# Side-chain swaps in an antibody Fv against a SAM domain-containing protein

The target is a SAM domain-containing protein from Selaginella moellendorffii.

Target sequence: MQTLEEYLGNGVLAGSSKIFTTNGYDDVHSLKSMTKNDMKSLGLTKQQQNALELRAFLDGHGLFEYADALEATRKTLAELRRGSSSVLSTRYGMKKGHASRFMEQESPLGDPKFTAGGCYLFNFTCLCNP

Starting Fv, numbered sequentially along each chain: VH: EVKLQESGAELVKPGASVKLSCKASGYTFTNFFMDWVKQRPGQGLEWIGNIYPSGGAANYNEKFKNKATLTVDTSSSTAYMQLSSLTSDDSAVYYCARLGPSYSDDDGNLYVFWGQGTSVTVSS VL: DIVMTQSQKFMSTSVGDRVSITCKASQNIRKYLSWYQQKPGKSPKPLIYWASKRYTGVPDRFTGSRSGTDFTLTISNVQSEDLADYFCEQADSDVLTFGAGTKLELK

The two are predicted to dock like this:
């Protein structure tokens, strides 16, 4: 079971548990339910908001072991996903299968992904892989 | 103030090994990758690899995988690079470098903080 | 590896002139190109990232542009302190690669 402190990690969110617990975000499940507006209302910095988005994504894809290392790149989730799987593995140490999983496209609107030659929604543009 | 202080110049013989250091201060050492770069006179820079200080996992340019070994000592906030089996091709200035802060959504991949460079001369 | 070619090794100019330094990528690297300035005996300094965005504190006489795989650093109103090597870096591939540099000399 992952504690709040373990989820917040060792980067820009380190030592911030009181901000969250004081406002009822006192476990990982509650923390992951925060909207962007919730984060702004708590006064989180842009970097803290980006770190929460990255960690929620990694946790949701079984990739949380990379959370501190990927935060150490100082790139947002969007910036990391604009790269390639080979960048993630060669420069940031992700195992190849995990880098592929990280790069799997998801709809910005939460729709199911197309992974077997289908089209993706990316920034409301359909991208088709041959 | 972020500072990267590298070790002094090295004059070494072919076949020897050398260990260069890069002492970091002014930031939380374990929160950033440390990269190493080679610069030969009149030539372009070459990326050697990087290391994530927490846990000490290193990533290498394949070209340098059998030449360089990257390590860290987190208690002293110091990164190390050992170069083995030195030849004249290893004579260069070696830099440690760190990315700048990513405080905007588009500041890119930019090495802002550099050590002063360590000159390694391999001579017979 | 992606090869970054700076075809001009040296360029001579005069104070007040406009100079353009080029860098060509061996394949599409999108906008993931940075420019650095390096003075003799010094470590590199950042100038431009994402092909055209100036790093904080860089004078606006430095501009970057892209046309396909051709990237250009333009220095308008050249100053004497602009005497330096200028090199590009691509960060689109797994191995970072750099141009060999262009040395800007004042007449």
């Amino acid at each position: 079971m992952q504690t709040l402190e373990e989820y917040l990690g060792n980067g820009v969110l380190a030592g911030s548990s009181k901000i969250f617990t004081t406002n009822g975000y006192d476990d990982v499940h509650s923390l992951k339910s925060m909207t962007k507006n919730d984060m702004k209302s708590l006064g989180l910095t842009k970097q803290q908001q980006n770190a929460l988005e990255l960690r929620a994504f990694l946790d949701g894809h079984g990739l949380f072991e990379y959370a501190d290392a990927l935060e150490a790149t100082r790139k947002t989730l969007a910036e990391l996903r604009r790269g390639s799987s080979s960048v993630l593995s060669t420069r940031y140490g992700m195992k190849k299968g995990h880098a592929s999983r990280f790069m799997e496209q998801e709809s910005p609107l939460g729709d199911p992904k197309f992974t077997a030659g289908g089209c993706y929604l990316f920034n409301f543009t359909c991208l088709c892989n041959p | 103030e972020v500072k990267l202080q590298e070790s002094g110049a090295e004059l070494v013989k072919p076949g020897a090994s050398v260990k260069l250091s890069c002492k970091a201060s002014g930031y939380t050492f374990t929160n950033f990758f440390m990269d190493w770069v080679k610069q030969r006179p009149g030539q372009g820079l070459e990326w050697i690899g990087n290391i994530y200080p927490s846990g000490g996992a290193a990533n290498y340019n394949e070209k340098f995988k059998n030449k360089a070994t990257l390590t860290v000592d987190t208690s002293s906030s110091t990164a190390y690079m050992q170069l083995s089996s030195l030849t004249s091709d290893d004579s260069a200035v070696y830099y440690c470098a760190r990315l700048g802060p990513s405080y905007s959504d588009d500041d890119g991949n930019l090495y802002v903080f550099w050590g002063q460079g360590t000159s390694v001369t391999v001579s017979s | 590896d992606i090869v970054m070619t700076q075809s001009q090794k040296f360029m001579s100019t005069s104070v007040g002139d406009r100079v353009s330094i080029t860098c060509k990528a061996s394949q599409n690297i999108r906008k993931y190109l940075s420019w650095y300035q390096q003075k003799p005996g010094k470590s590199p300094k950042p100038l431009i990232y994402w092909a055209s965005k100036r790093y904080t504190g860089v004078p606006d006489r430095f501009t970057g542009s892209r046309s396909g795989t051709d990237f250009t650093l333009t220095i308008s109103n050249v100053q004497s302190e602009d005497l330096a090597d200028y090199f590009c870096e691509q960060a689109d591939s797994d191995v970072l690669t750099f141009g060999a540099g262009t040395k800007l000399e004042l007449k």

All structures and binding changes described here are computed predictions, not experimental observations.

## Trial 1. Light-chain Asp92Tyr

The predicted consequence of light-chain Asp92Tyr for complex formation is a loss. In CDR-L3, aspartate and tyrosine alike only graze target Val87, so the larger ring adds no useful contact. Meanwhile, light-chain Arg30 loses its hydrogen bond to the backbone of target Arg82, which suggests that the cost is paid in a neighbouring loop. The swap is dropped, and the starting design remains the parent sequence, the best so far and the basis for the next trial.

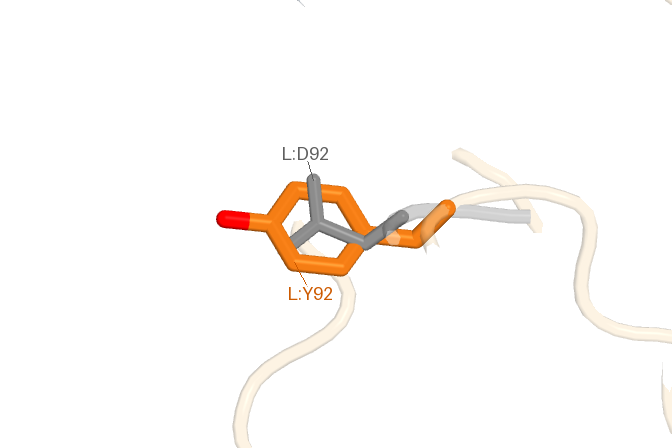
Light-chain Asp92Tyr, with the old side chain gray and the new one orange; target residues, blue in these close-ups, are too distant to appear here. Here and below, any dashes link polar atoms that lie close in one sampled model; only those that persist from model to model count as bonds in the text.

## Trial 2. Light-chain Tyr32Phe

The computed affinity of the light-chain Tyr32Phe variant falls far below that of the parent sequence. This CDR-L1 tyrosine makes only glancing contact with target Arg82, yet with phenylalanine the Fv cannot be placed reliably on the target. The swap removes just a hydroxyl, so a polar group near the arginine may matter, although so light a contact does not explain so large a loss. Tyrosine stays.

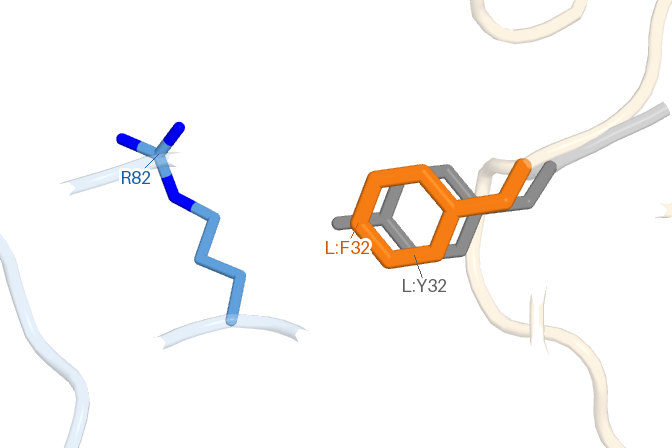
Light-chain Tyr32Phe beside target Arg82.

## Trial 3. Heavy-chain Asp106Tyr

With heavy-chain Asp106Tyr, the modelled grip on the target neither tightens nor loosens appreciably. The aspartate, in CDR-H3, brushes target Glu79, while the tyrosine finds no lasting partner. Trading a marginal contact for an unengaged ring appears to matter little, and the parent sequence is unchanged.

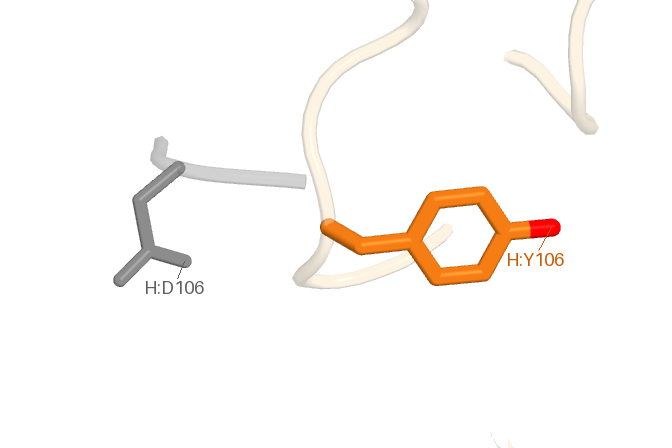
Heavy-chain Asp106Tyr, with the earlier binder superimposed on the new pose and no target residue near enough to draw.

## Trial 4. Heavy-chain Asn109Pro

Heavy-chain Asn109Pro brings a large predicted loss in complex formation. The CDR-H3 asparagine forms a hydrogen bond with target Lys75, whereas the proline variant has no well-defined binding arrangement. Proline's side chain cannot accept that bond, and its ring also restricts the backbone. Either effect could contribute, and the asparagine is retained.

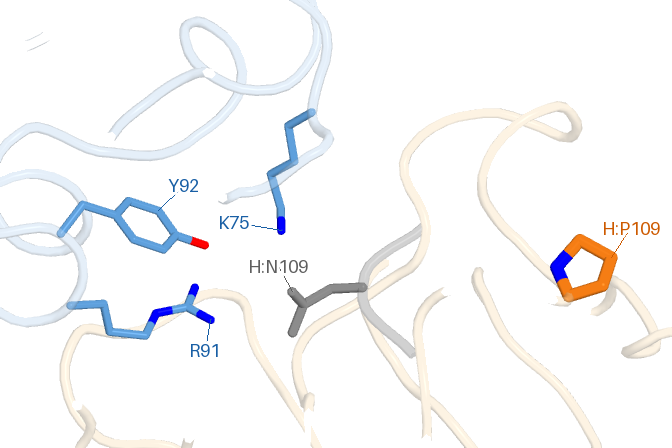
Heavy-chain Asn109Pro overlaid on the earlier pose, with target Lys75, Arg91 and Tyr92.

## Trial 5. Heavy-chain Phe32Leu

The affinity expected from heavy-chain Phe32Leu trails that of the parent sequence by a wide margin. This CDR-H1 phenylalanine rests against target Arg74, and with leucine the geometry of the complex becomes uncertain. An aromatic ring offers arginine a broad, flat, electron-rich face that a branched aliphatic group lacks, so hydrophobicity alone is probably insufficient here. The swap is discarded.

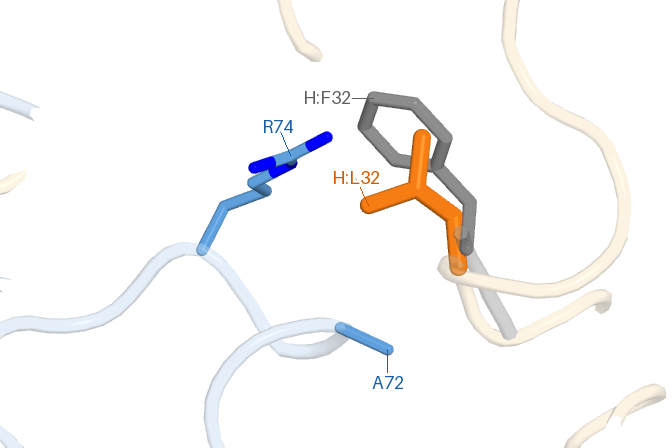
Heavy-chain Phe32Leu placed on the earlier pose, near target Ala72 and Arg74.

## Trial 6. Heavy-chain Asp107Phe

The predicted grip of the heavy-chain Asp107Phe variant is about the same as that of the parent sequence. The CDR-H3 aspartate lies near target Glu79, an unfavourable pairing of negative charges. Phenylalanine removes that pairing but makes no persistent contact itself, and light-chain Asp94 loses its hydrogen bond to target Thr90. The relief and the loss may offset each other. The swap is not carried forward.

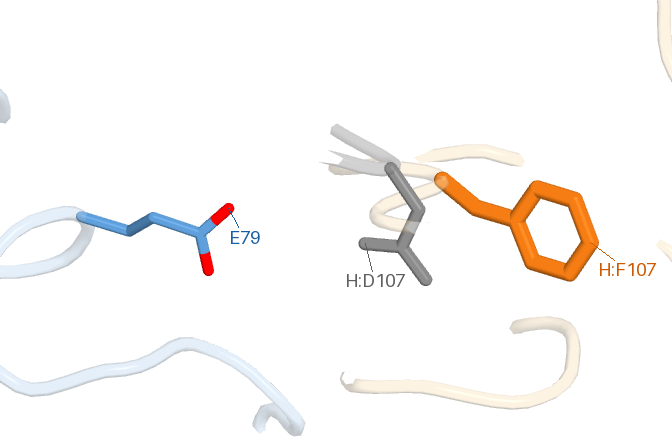
Heavy-chain Asp107Phe with target Glu79.

## Trial 7. Heavy-chain Asn109Glu

Heavy-chain Asn109Glu makes essentially no difference to computed complex formation. Where asparagine offers a hydrogen bond to target Lys75, glutamate lies against that lysine, forms salt bridges with it and with target Arg91, and hydrogen-bonds to target Tyr92.

Richer contacts need not mean a better design. A carboxylate must shed tightly held water to enter an interface, and that cost may cancel what the salt bridges provide. The position tolerates this polar replacement, but the parent sequence keeps asparagine.

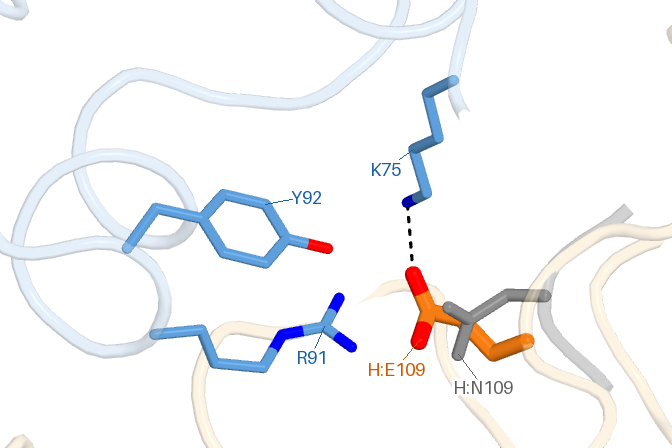
Heavy-chain Asn109Glu among target Lys75, Arg91 and Tyr92.

## Trial 8. Heavy-chain Tyr52Val

The modelled affinity conferred by heavy-chain Tyr52Val lags far behind that of the parent sequence. In CDR-H2, the tyrosine covers the helical target residues Asp68, Ala69 and Ala72 and hydrogen-bonds to the backbone of that aspartate. With valine, no dependable complex emerges. Valine is short and has no hydroxyl, so it presumably can neither span this patch nor supply the bond. Tyrosine is kept.

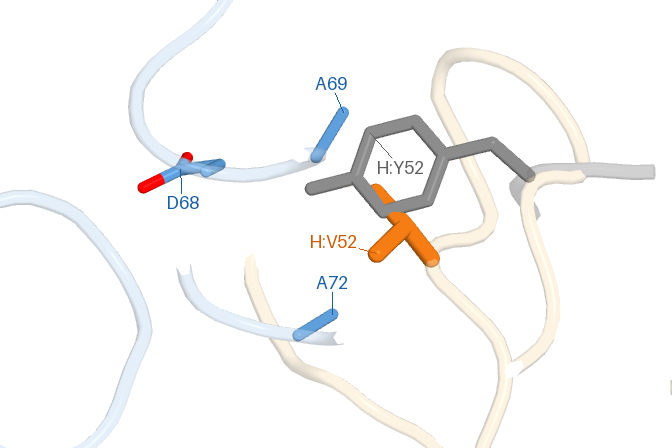
Heavy-chain Tyr52Val opposite target Asp68, Ala69 and Ala72.

## Trial 9. Heavy-chain Leu99Ala

With heavy-chain Leu99Ala, the predicted grip loosens sharply. The leucine, at the base of CDR-H3, only skims target Thr73, yet the alanine variant has no clear docking position. Direct contacts do not account for this. Leucine may support the loop or its neighbours from within the antibody, and it remains in the parent sequence.

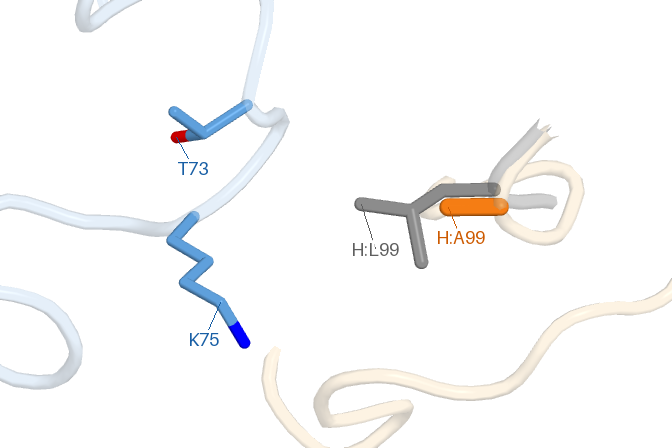
Heavy-chain Leu99Ala with target Thr73 and Lys75.

## Trial 10. Heavy-chain Tyr52Asn

For heavy-chain Tyr52Asn, the expected effect on complex formation is a large loss. The tyrosine's fit against target Asp68, Ala69 and Ala72 gives way to a complex too uncertain to interpret. Asparagine can form hydrogen bonds, but it fares poorly just as valine does. Together the swaps suggest a need for the reach and surface of the ring, though neither isolates the role of the hydroxyl. Tyrosine again stays.

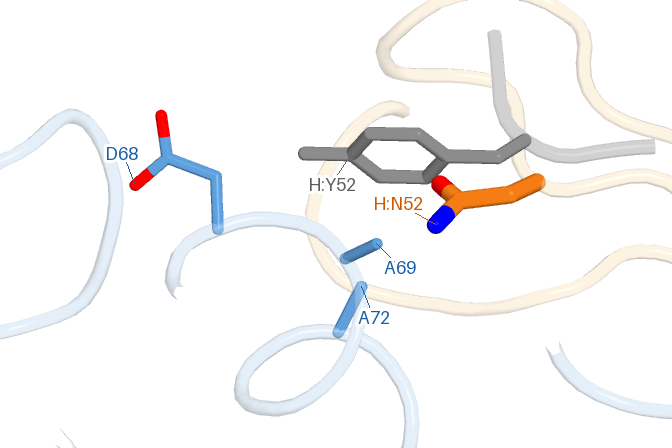
Heavy-chain Tyr52Asn superimposed on the earlier pose, facing target Asp68, Ala69 and Ala72.

## Trial 11. Heavy-chain Asn109Leu

Heavy-chain Asn109Leu confers a predicted affinity far short of that of the parent sequence. Leucine is close to asparagine in size but cannot reproduce its hydrogen bond to target Lys75, and the variant finds no convincing placement. Since glutamate is tolerated while proline and leucine are not, the likely requirement is a polar side chain that can accept a hydrogen bond from the lysine. The swap is set aside.

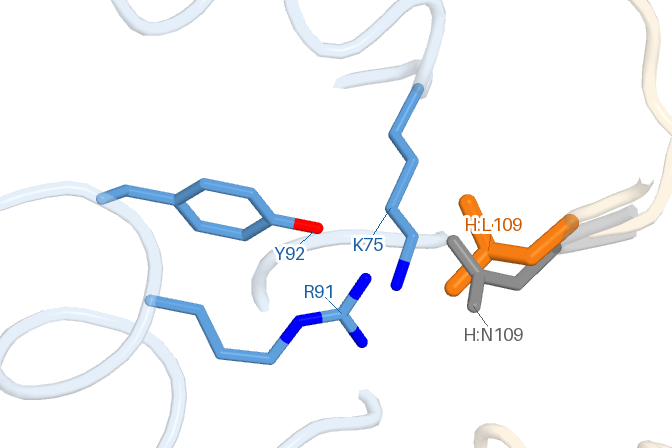
Heavy-chain Asn109Leu near target Lys75, Arg91 and Tyr92.

## Trial 12. Light-chain Lys31Asp

The computed grip of the light-chain Lys31Asp variant tightens. Neither residue at this CDR-L1 position touches the target consistently, so direct contacts offer no explanation. Longer-range electrostatics might: the target presents Arg74, Lys75, Arg82 and Arg91 to the antibody, and replacing a positive charge with a negative one could suit that surface. The swap becomes part of the parent sequence.

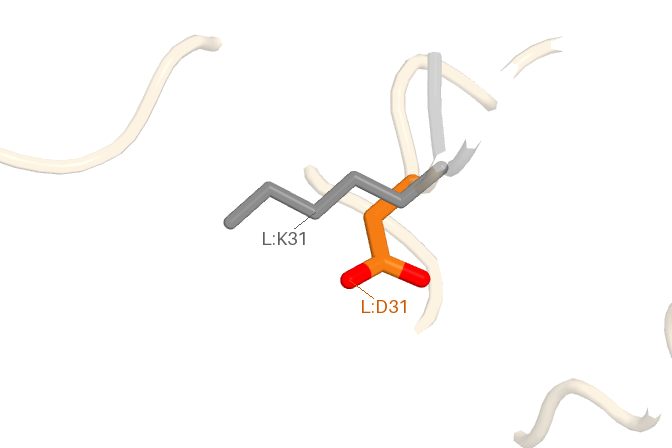
Light-chain Lys31Asp, with no target residue close enough to be shown.

## Trial 13. Heavy-chain Phe33Lys

The modelled consequence of heavy-chain Phe33Lys for complex formation is a severe loss. In the parent sequence, this CDR-H1 ring nestles against target Ala72, Thr73 and Tyr92, while the lysine variant cannot be positioned with any certainty. Lysine probably gives up the close aromatic fit and brings a positive charge toward an already basic surface. The parent sequence keeps phenylalanine, along with light-chain Asp31.

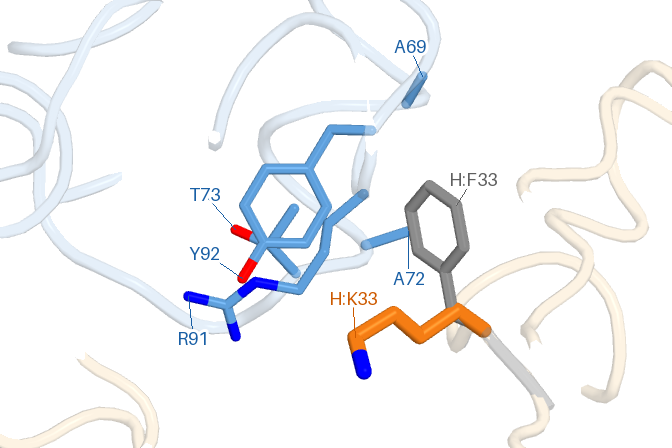
Heavy-chain Phe33Lys overlaid on the earlier pose, with target Ala69, Ala72, Thr73, Arg91 and Tyr92.

## Trial 14. Light-chain Ala91Asp

The predicted affinity conferred by light-chain Ala91Asp exceeds that of the parent sequence. The CDR-L3 alanine engages target Arg91 through its own backbone, by a hydrogen bond. Aspartate instead uses its side chain to form salt bridges with target Lys75 and Arg91.

The Fv also shifts on the target. The backbone of heavy-chain Asn31 gains a hydrogen bond to target Arg74, heavy-chain Pro101 settles against the same arginine, and heavy-chain Tyr103 gains a hydrogen bond to target Glu79. Glutamate at heavy-chain position 109 reaches the same basic pair without benefit, so the improvement plausibly depends on where the charge sits and on the accompanying shift. The swap is adopted.

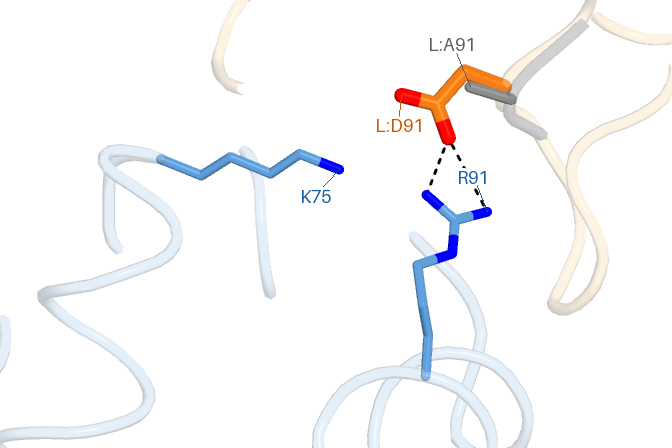
Light-chain Ala91Asp with target Lys75 and Arg91.

## The resulting design

The best design carries light-chain Lys31Asp and Ala91Asp, with the heavy chain unchanged. It is predicted to bind far better than the starting Fv, and its interface is modelled with confidence.

Final Fv: VH: EVKLQESGAELVKPGASVKLSCKASGYTFTNFFMDWVKQRPGQGLEWIGNIYPSGGAANYNEKFKNKATLTVDTSSSTAYMQLSSLTSDDSAVYYCARLGPSYSDDDGNLYVFWGQGTSVTVSS VL: DIVMTQSQKFMSTSVGDRVSITCKASQNIRDYLSWYQQKPGKSPKPLIYWASKRYTGVPDRFTGSRSGTDFTLTISNVQSEDLADYFCEQDDSDVLTFGAGTKLELK

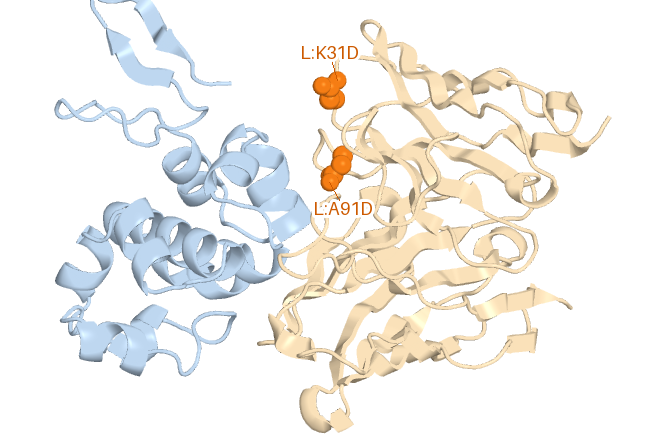
The whole final complex, with the target pale blue, the Fv pale orange, and the side chains from light-chain Lys31Asp and Ala91Asp as orange spheres.

## What this target wants from a binder

The predictions favour aromatic side chains in the heavy chain: Phe32 against target Arg74, Phe33 against target Ala72, Thr73 and Tyr92, and Tyr52 across target Asp68, Ala69 and Ala72.

They also favour acidic and polar partners for the target's basic residues. Light-chain Asp91 pairs with target Lys75 and Arg91, and light-chain Asp31 appears to help from a distance. Target Arg91 is further surrounded by heavy-chain Trp47, Asn50 and Asn59 and light-chain Ser93, Asp94 and Leu96, although no trial tests these positions. Heavy-chain position 109 accepts asparagine or glutamate, but glutamate is untested alongside light-chain Asp91.

The predictions argue against replacing the contacting aromatic rings with smaller or positively charged groups, and against nonpolar side chains at heavy-chain position 109. New rings at the fringe bring no benefit at heavy-chain positions 106 and 107, and a loss at light-chain position 92. Heavy-chain Leu99 and light-chain Tyr32, which hydrogen-bonds to target Arg82 in the final complex, are best preserved: a residue that makes little contact in a starting model is not necessarily free to change.